# Fitting a nanobody to a phosphocarrier protein

The starting design was a 125-residue nanobody with no well-defined position on its target, a phosphocarrier protein from Verrucomicrobiota. All structures and binding effects described here were computed, and none were measured.

Target sequence: MSIQKELTIRNKMGMHARPAAQFVKRASKYQCDVWVEKDDEPVNGKSIMGLMMLAAGRGETIKIIADGSDAEAAVADLEELVTSGFGDSE

Starting nanobody: QVQLVESGGGSVQAGGSLRLSCAASGNIDSLRAMGWFRQGPGKEREGVASILLRTSKPYYTDSVKGRFTISQDNAKNTIYLQMNSLKPEDTAMYFCAGLGPGRGNPLRPGELGYWGRGTQVTVSS

This is the structural model for those sequences.
């Protein structure tokens, strides 16, 4: 079953290389498909290059789309990462 | 290790309709998305429509929204592109493509790992 969650990017520099790598590392722990959508354009959430090409900046909205048996756990984990600003305190 | 075979291309007058099919075979469990791309004369290959296979969620480029519909038949491992209200600028070679695991955006041709041979669509005025 698919799960979708809309989240707002909070960190100053947005989805650059380090946040993208963090996202992929967490998403890759799960068996479900993970997609990230911005402006009706989907990218594979398990692809660093895909996430970087979204160019999701601070204040912009992304949608996480997960499909598979562990989708709820994946979305919860990724939500925590995104809402914490990818660990960027400033 | 994935084969994609397109069919349904042809010639039609402006305002007409065509339906393309793309059958996938081989290691199809590795596919995460499939889509349609096109290349017109003297132009770069561009995305037209893609579908996320497990959710059936479709995506379209702006130039075809409202006119084209992508769909799938999971039992046949086939995707379709219903093309309505065709215009001469839709004339192109249409390619089916597939996105494997760990690859990025199913709307960008540089991201796709599997390609069909293409089927020609010609729209005359």
């Amino acid at each position: 079953m698919s799960i979708q969650k809309e989240l707002t990017i909070r960190n100053k520099m947005g989805m650059h290389a380090r946040p993208a790598a963090q996202f992929v590392k967490r998403a890759s722990k799960y068996q479900c498909d993970v997609w990230v959508e911005k402006d009706d354009e989907p990218v594979n959430g398990k692809s660093i290059m895909g996430l970087m090409m979204l160019a999701a900046g601070r204040g912009e909205t992304i949608k996480i789309i997960a499909d598979g048996s562990d989708a709820e756990a994946a979305v919860a984990d990724l939500e925590e990462l995104v809402t914490s600003g990818f660990g960027d305190s400033e | 290790q994935v084969q994609l075979v397109e069919s349904g291309g042809g010639s039609v007058q402006a305002g007409g309709s065509l339906r393309l099919s793309c059958a996938a075979s081989g290691n199809i469990d590795s596919l995460r998305a499939m889509g349609w791309f096109r290349q017109g004369p003297g132009k770069e290959r561009e995305g037209v429509a893609s579908i996320l296979l497990r959710t059936s969620k479709p995506y379209y480029t702006d130039s075809v929204k409202g006119r084209f519909t992508i769909s799938q038949d999971n039992a046949k491992n086939t995707i379709y592109l219903q093309m309505n209200s065709l215009k001469p600028e839709d004339t192109a070679m249409y390619f089916c493509a597939g996105l494997g695991p760990g690859r990025g955006n199913p709307l960008r041709p540089g991201e796709l790992g599997y390609w069909g041979r293409g089927t020609q669509v010609t729209v005359s005025s």

Residues are numbered sequentially along each chain, without an antibody numbering scheme. Each design introduced replacements into the best nanobody so far, called the template, and was compared with it. CDR1, CDR2 and CDR3 are the nanobody's variable loops.

## 1. L52->F

The replacement L52->F in CDR2 was predicted to be damaging. It exchanged a branched hydrophobic side chain for a larger aromatic one. Neither version of the nanobody could be placed reliably, so no particular contact explained the loss. The starting design remained the template.

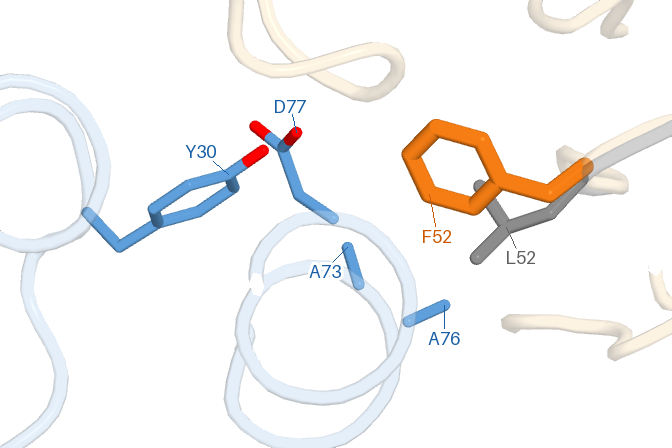
L52->F, with the old binder laid onto the new pose, the old side chain in gray, the new one in orange, and target Y30, A73, A76 and D77 in blue. Dashes in these pictures mark polar contacts in a single prediction; some don't hold up in repeat predictions, and the text doesn't count them.

## 2. Y59->D, R103->M and N105->R

Combining Y59->D in CDR2 with R103->M and N105->R in CDR3 was predicted to destabilize the complex. An aromatic ring gave way to an acid, and a positive charge moved along CDR3. The pose stayed uncertain, no single replacement could be blamed, and the set was dropped.

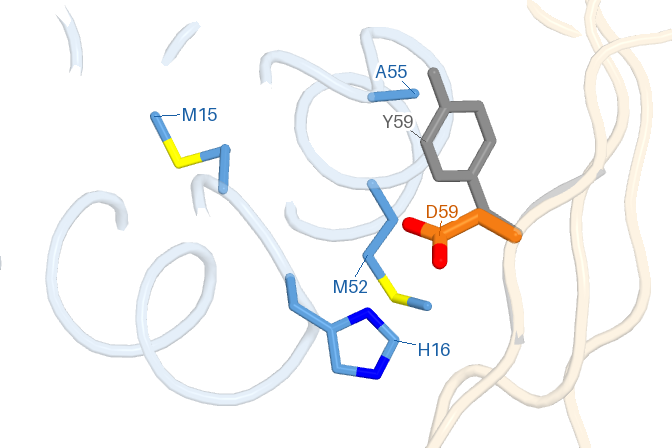
Y59->D with target M15, H16, M52 and A55, the old binder overlaid on the new pose.

## 3. L99->E

In CDR3, L99->E was predicted to be damaging and was not kept. Glutamate is costly to shield from water, which might matter if this position was partly buried, but there was no dependable pose to support that idea.

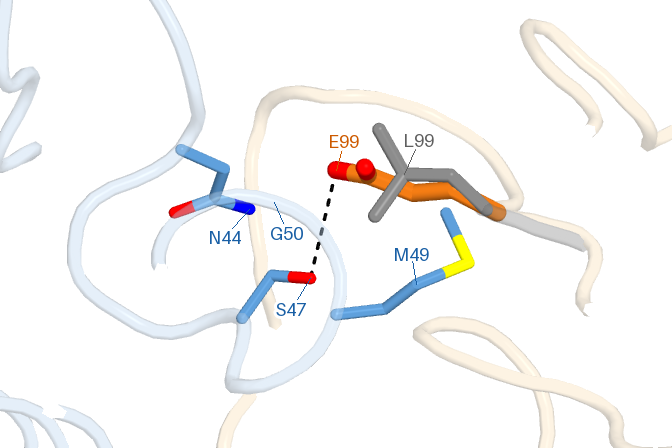
L99->E with target N44, S47, M49 and G50, the old binder overlaid on the new pose.

## 4. R103->V

R103->V was predicted to be tolerated. Trading a long, positive CDR3 side chain for a short hydrophobic one made little difference, suggesting that the arginine contributed little at this stage. The nanobody's placement remained unresolved, and the template was unchanged.

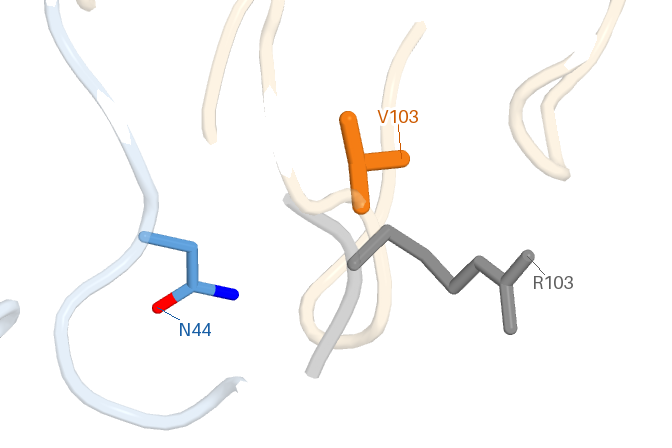
R103->V shown with target N44.

## 5. L99->F

The prediction for L99->F was neutral. Phenylalanine preserved the hydrophobic character that glutamate had removed, which may be why it fared better than that replacement. There were still no trustworthy contacts to examine, and the template kept L99.

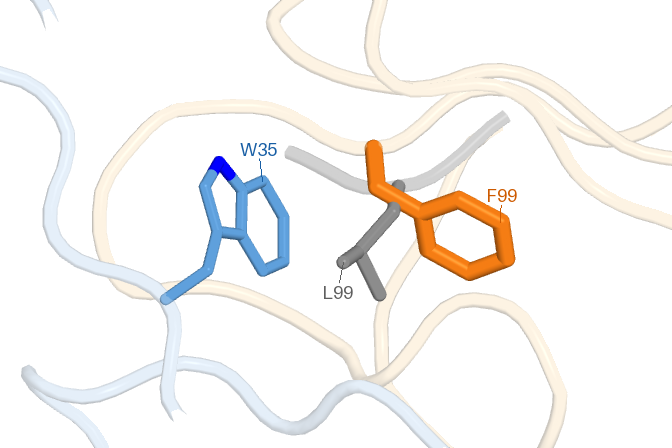
L99->F shown with target W35.

## 6. L99->G, N105->Q and R108->F

Together, L99->G, N105->Q and R108->F were predicted to be damaging. They removed a hydrophobic side chain, lengthened an amide and swapped a charge for a ring, all within CDR3. Glycine may have loosened the loop, but without a settled pose the cause stayed open. None was retained.

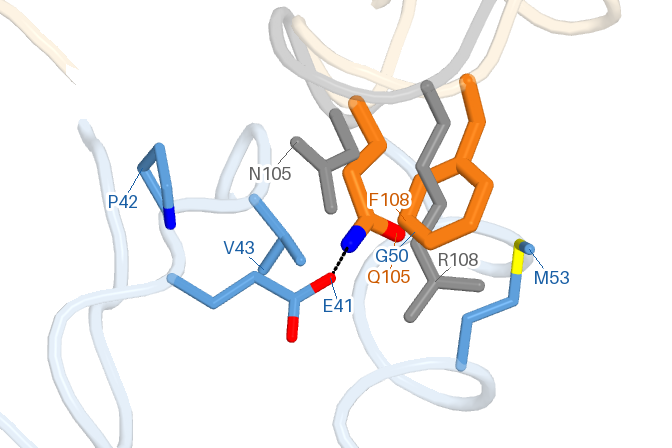
N105->Q and R108->F with target E41, P42, V43, G50 and M53.

## 7. R54->S, G104->N and N105->R

A design carrying R54->S in CDR2 with G104->N and N105->R in CDR3 was predicted to destabilize the complex and was set aside. Again, the placement was too uncertain to interpret. N105->R had also appeared in design 2, but both times other replacements could have caused the decline.

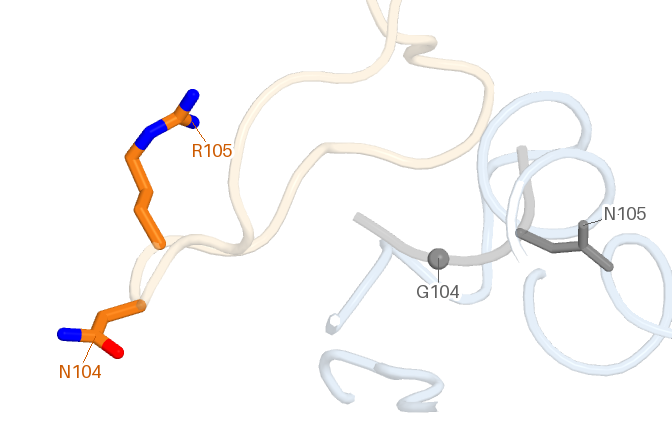
N105->R and G104->N, the old binder overlaid on the new pose, with no target residue close enough to draw.

## 8. G104->A

On its own, G104->A was predicted to stabilize the complex. The nanobody now took a defined pose, in which the backbone of its A104 formed a hydrogen bond with the backbone of N44, on a target strand.

Alanine's methyl group cannot make that bond itself. It does restrict the many shapes that glycine allows, so it plausibly favored a CDR3 conformation suited to meeting the strand. This design became the template.

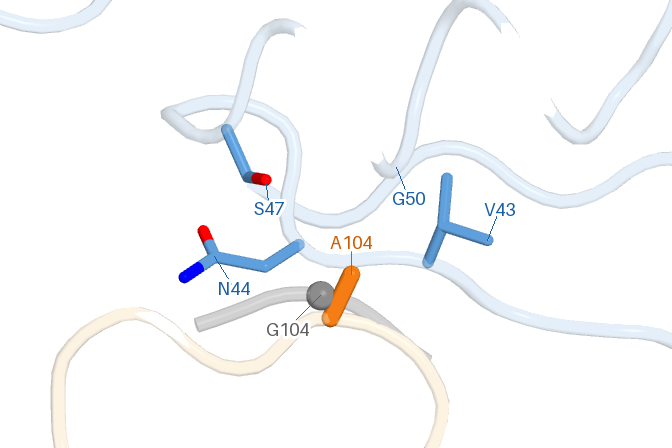
G104->A with target V43, N44, S47 and G50.

## 9. A33->G

A33->G in CDR1 was predicted to be severely damaging. In the template, A33 had only grazed target W35, yet with glycine the nanobody lost its defined pose altogether. So light a contact seemed too little to explain this, and the methyl group may also have helped hold the loop in shape. A33 stayed.

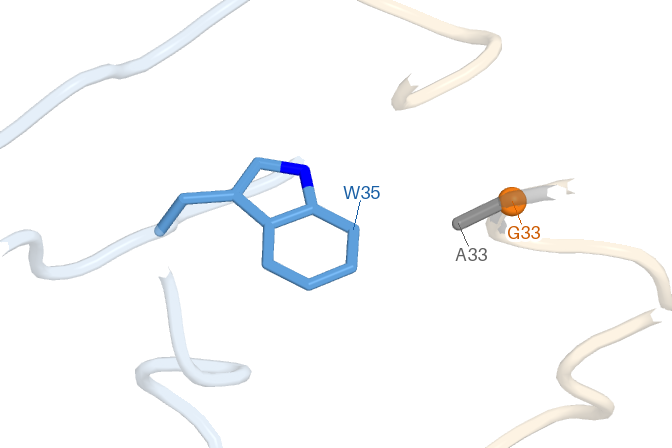
A33->G with target W35, the variant laid onto the earlier design's pose.

## 10. L31->I

Nearby in CDR1, L31->I was predicted to be advantageous and was carried forward. Neither residue made a consistent contact with the target, so the interface offered no direct explanation. Isoleucine branches closer to the backbone than leucine and may have altered the loop's own packing.

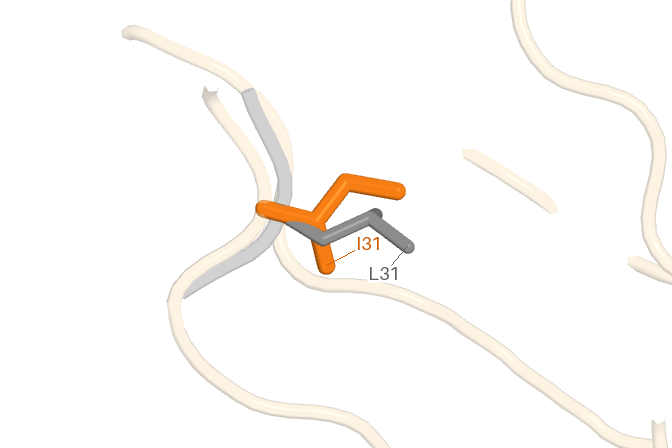
L31->I, with no target residue near enough to show.

## 11. G100->D

G100->D in CDR3 was predicted to destabilize the complex strongly. This position had no lasting contact with the target before or after. Glycine fits tight spaces and backbone angles that aspartate handles poorly, so the cost may have arisen within the nanobody. The template kept G100.

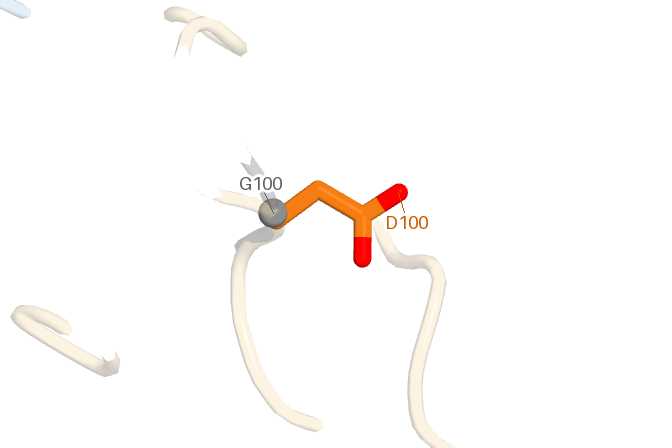
G100->D, with no target residue within drawing distance.

## 12. T55->V, L99->F and G102->D

The combination of T55->V, L99->F and G102->D was predicted to be advantageous. In CDR2, T55 had rested against target D67, while V55 lay against both D67 and I65 of the target. Valine has a methyl where threonine has a hydroxyl, a reasonable match for a hydrophobic isoleucine. In CDR3, F99 gave up the packing that L99 had made with target W35, and D102 brushed target N44, where glycine had made no regular contact.

Contacts shifted elsewhere too. Nanobody Y59 gained packing against target E41, nanobody K65 formed a salt bridge with target D40, and the backbone of nanobody P101 hydrogen-bonded to target N44. Meanwhile, nanobody R32, R54 and N105 lost their packing against target D33, D67 and E41, respectively. The gain could not be assigned to one replacement, and all three entered the template.

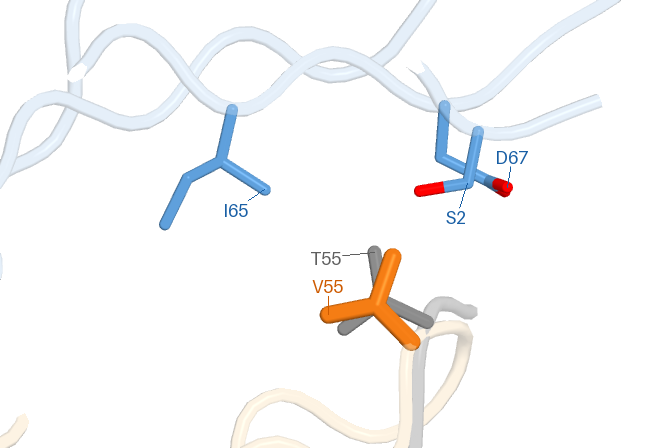
T55->V with target S2, I65 and D67.

## 13. E111->S

E111->S was predicted to be tolerated, with no clear gain. Neither glutamate nor serine engaged the target consistently, which fitted a CDR3 charge that mattered little to the interface. The template retained E111.

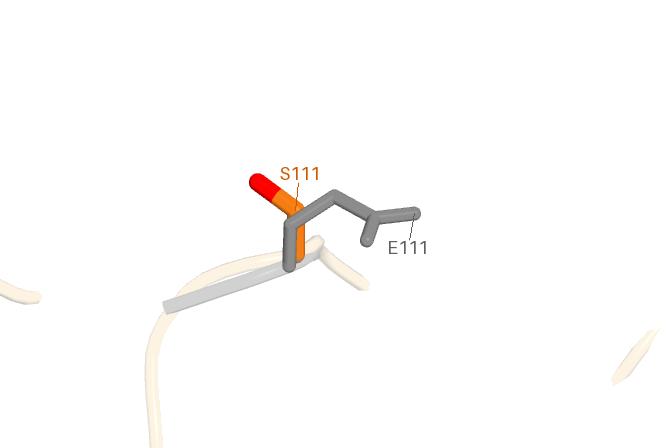
E111->S, with no target residue close enough to appear.

## 14. L52->E

A large destabilization was predicted for L52->E. Leucine had packed against target W35, and with glutamate the nanobody no longer had a reliable pose. Placing a charge against the tryptophan's largely nonpolar ring probably spoiled that packing. Phenylalanine had also been unfavorable here, though before a pose emerged, so size or shape may matter as well. L52 was kept.

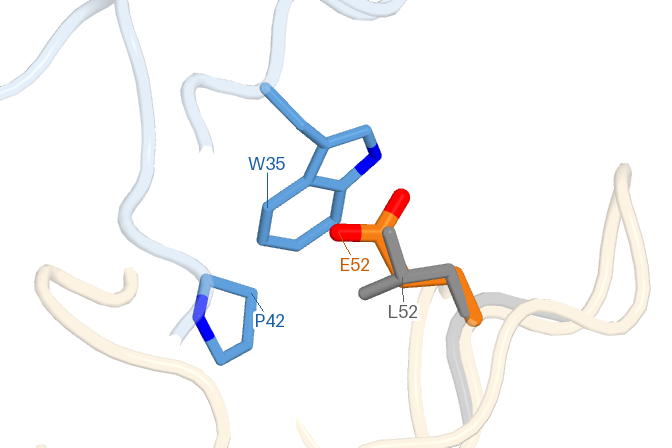
L52->E with target W35 and P42, the variant laid onto the earlier design's pose.

## 15. R103->S, N105->H and L112->A

Made together in CDR3, R103->S, N105->H and L112->A were predicted to stabilize the complex. S103 preserved arginine's backbone hydrogen bond to target N44, which needed no long side chain. H105 kept asparagine's hydrogen bond to target E41 and its packing against target V43, while adding packing against target E41 and M53. Position 112 stayed out of regular contact, and nanobody Y59 lost its packing with target E41.

Histidine offers both polar atoms and a flat ring, which could suit this mixed acidic and hydrophobic patch, although its effect was never isolated. The whole set joined the template.

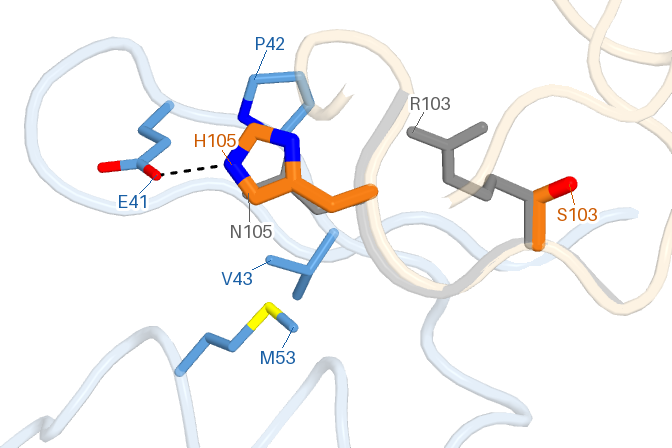
N105->H and R103->S with target E41, P42, V43 and M53.

## 16. R108->Y

R108->Y was predicted to leave the complex about as stable as before. Arginine had only skimmed M53, on a target helix, whereas tyrosine packed against it. Aromatic rings often pair well with methionine, but the closer contact brought no clear benefit, and R108 stayed.

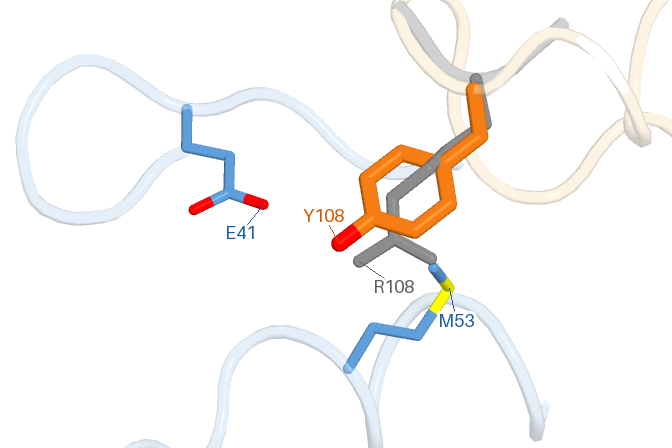
R108->Y with target E41 and M53.

## What this target wants from a binder

The best overall was design 15, which had a confidently modelled interface and was predicted to be far more favorable than the start. It carried L31->I, T55->V, L99->F, G102->D, R103->S, G104->A, N105->H and L112->A.

Final nanobody: QVQLVESGGGSVQAGGSLRLSCAASGNIDSIRAMGWFRQGPGKEREGVASILLRVSKPYYTDSVKGRFTISQDNAKNTIYLQMNSLKPEDTAMYFCAGFGPDSAHPLRPGEAGYWGRGTQVTVSS

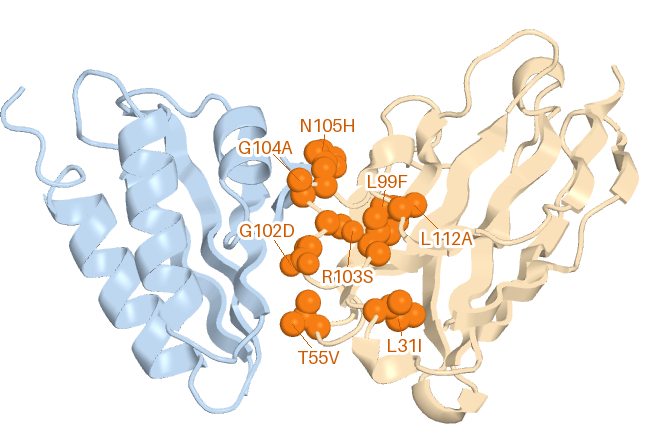
The final complex, with the target in pale blue, the nanobody in pale orange and side chains that differ from the start as orange spheres.

The predictions favored a binder that covered the target's strands, particularly around W35. Nanobody R32, A33, L52 and P106 all packed against this tryptophan, with a small alanine preferred at 33 and a medium-sized, hydrophobic leucine at 52. Target N44 was the other focus, hydrogen-bonding to the backbone of nanobody P101, S103 and A104. Loop shape seemed to matter most there: alanine was favored over glycine at 104, and a short side chain sufficed at 103.

Around these sites, nanobody V55 supplied a compact hydrophobic group against target I65 and D67, and H105 set a polar ring against target E41, V43 and M53. Both were favored only as parts of combinations. Nanobody R32 and R54 formed salt bridges with target D33. Target E37 took a hydrogen bond from nanobody Y59 and a salt bridge from nanobody K57, although that lysine also lay near the like charge of target K63. None of these polar partners was varied alone.

The predictions argued against an acid or a bulky ring at nanobody position 52, glycine at 33, aspartate at 100 and, in the starting design, glutamate at 99. They favored close nonpolar packing around target W35, a CDR3 backbone shaped to meet target N44, and positive side chains facing target D33 and E37.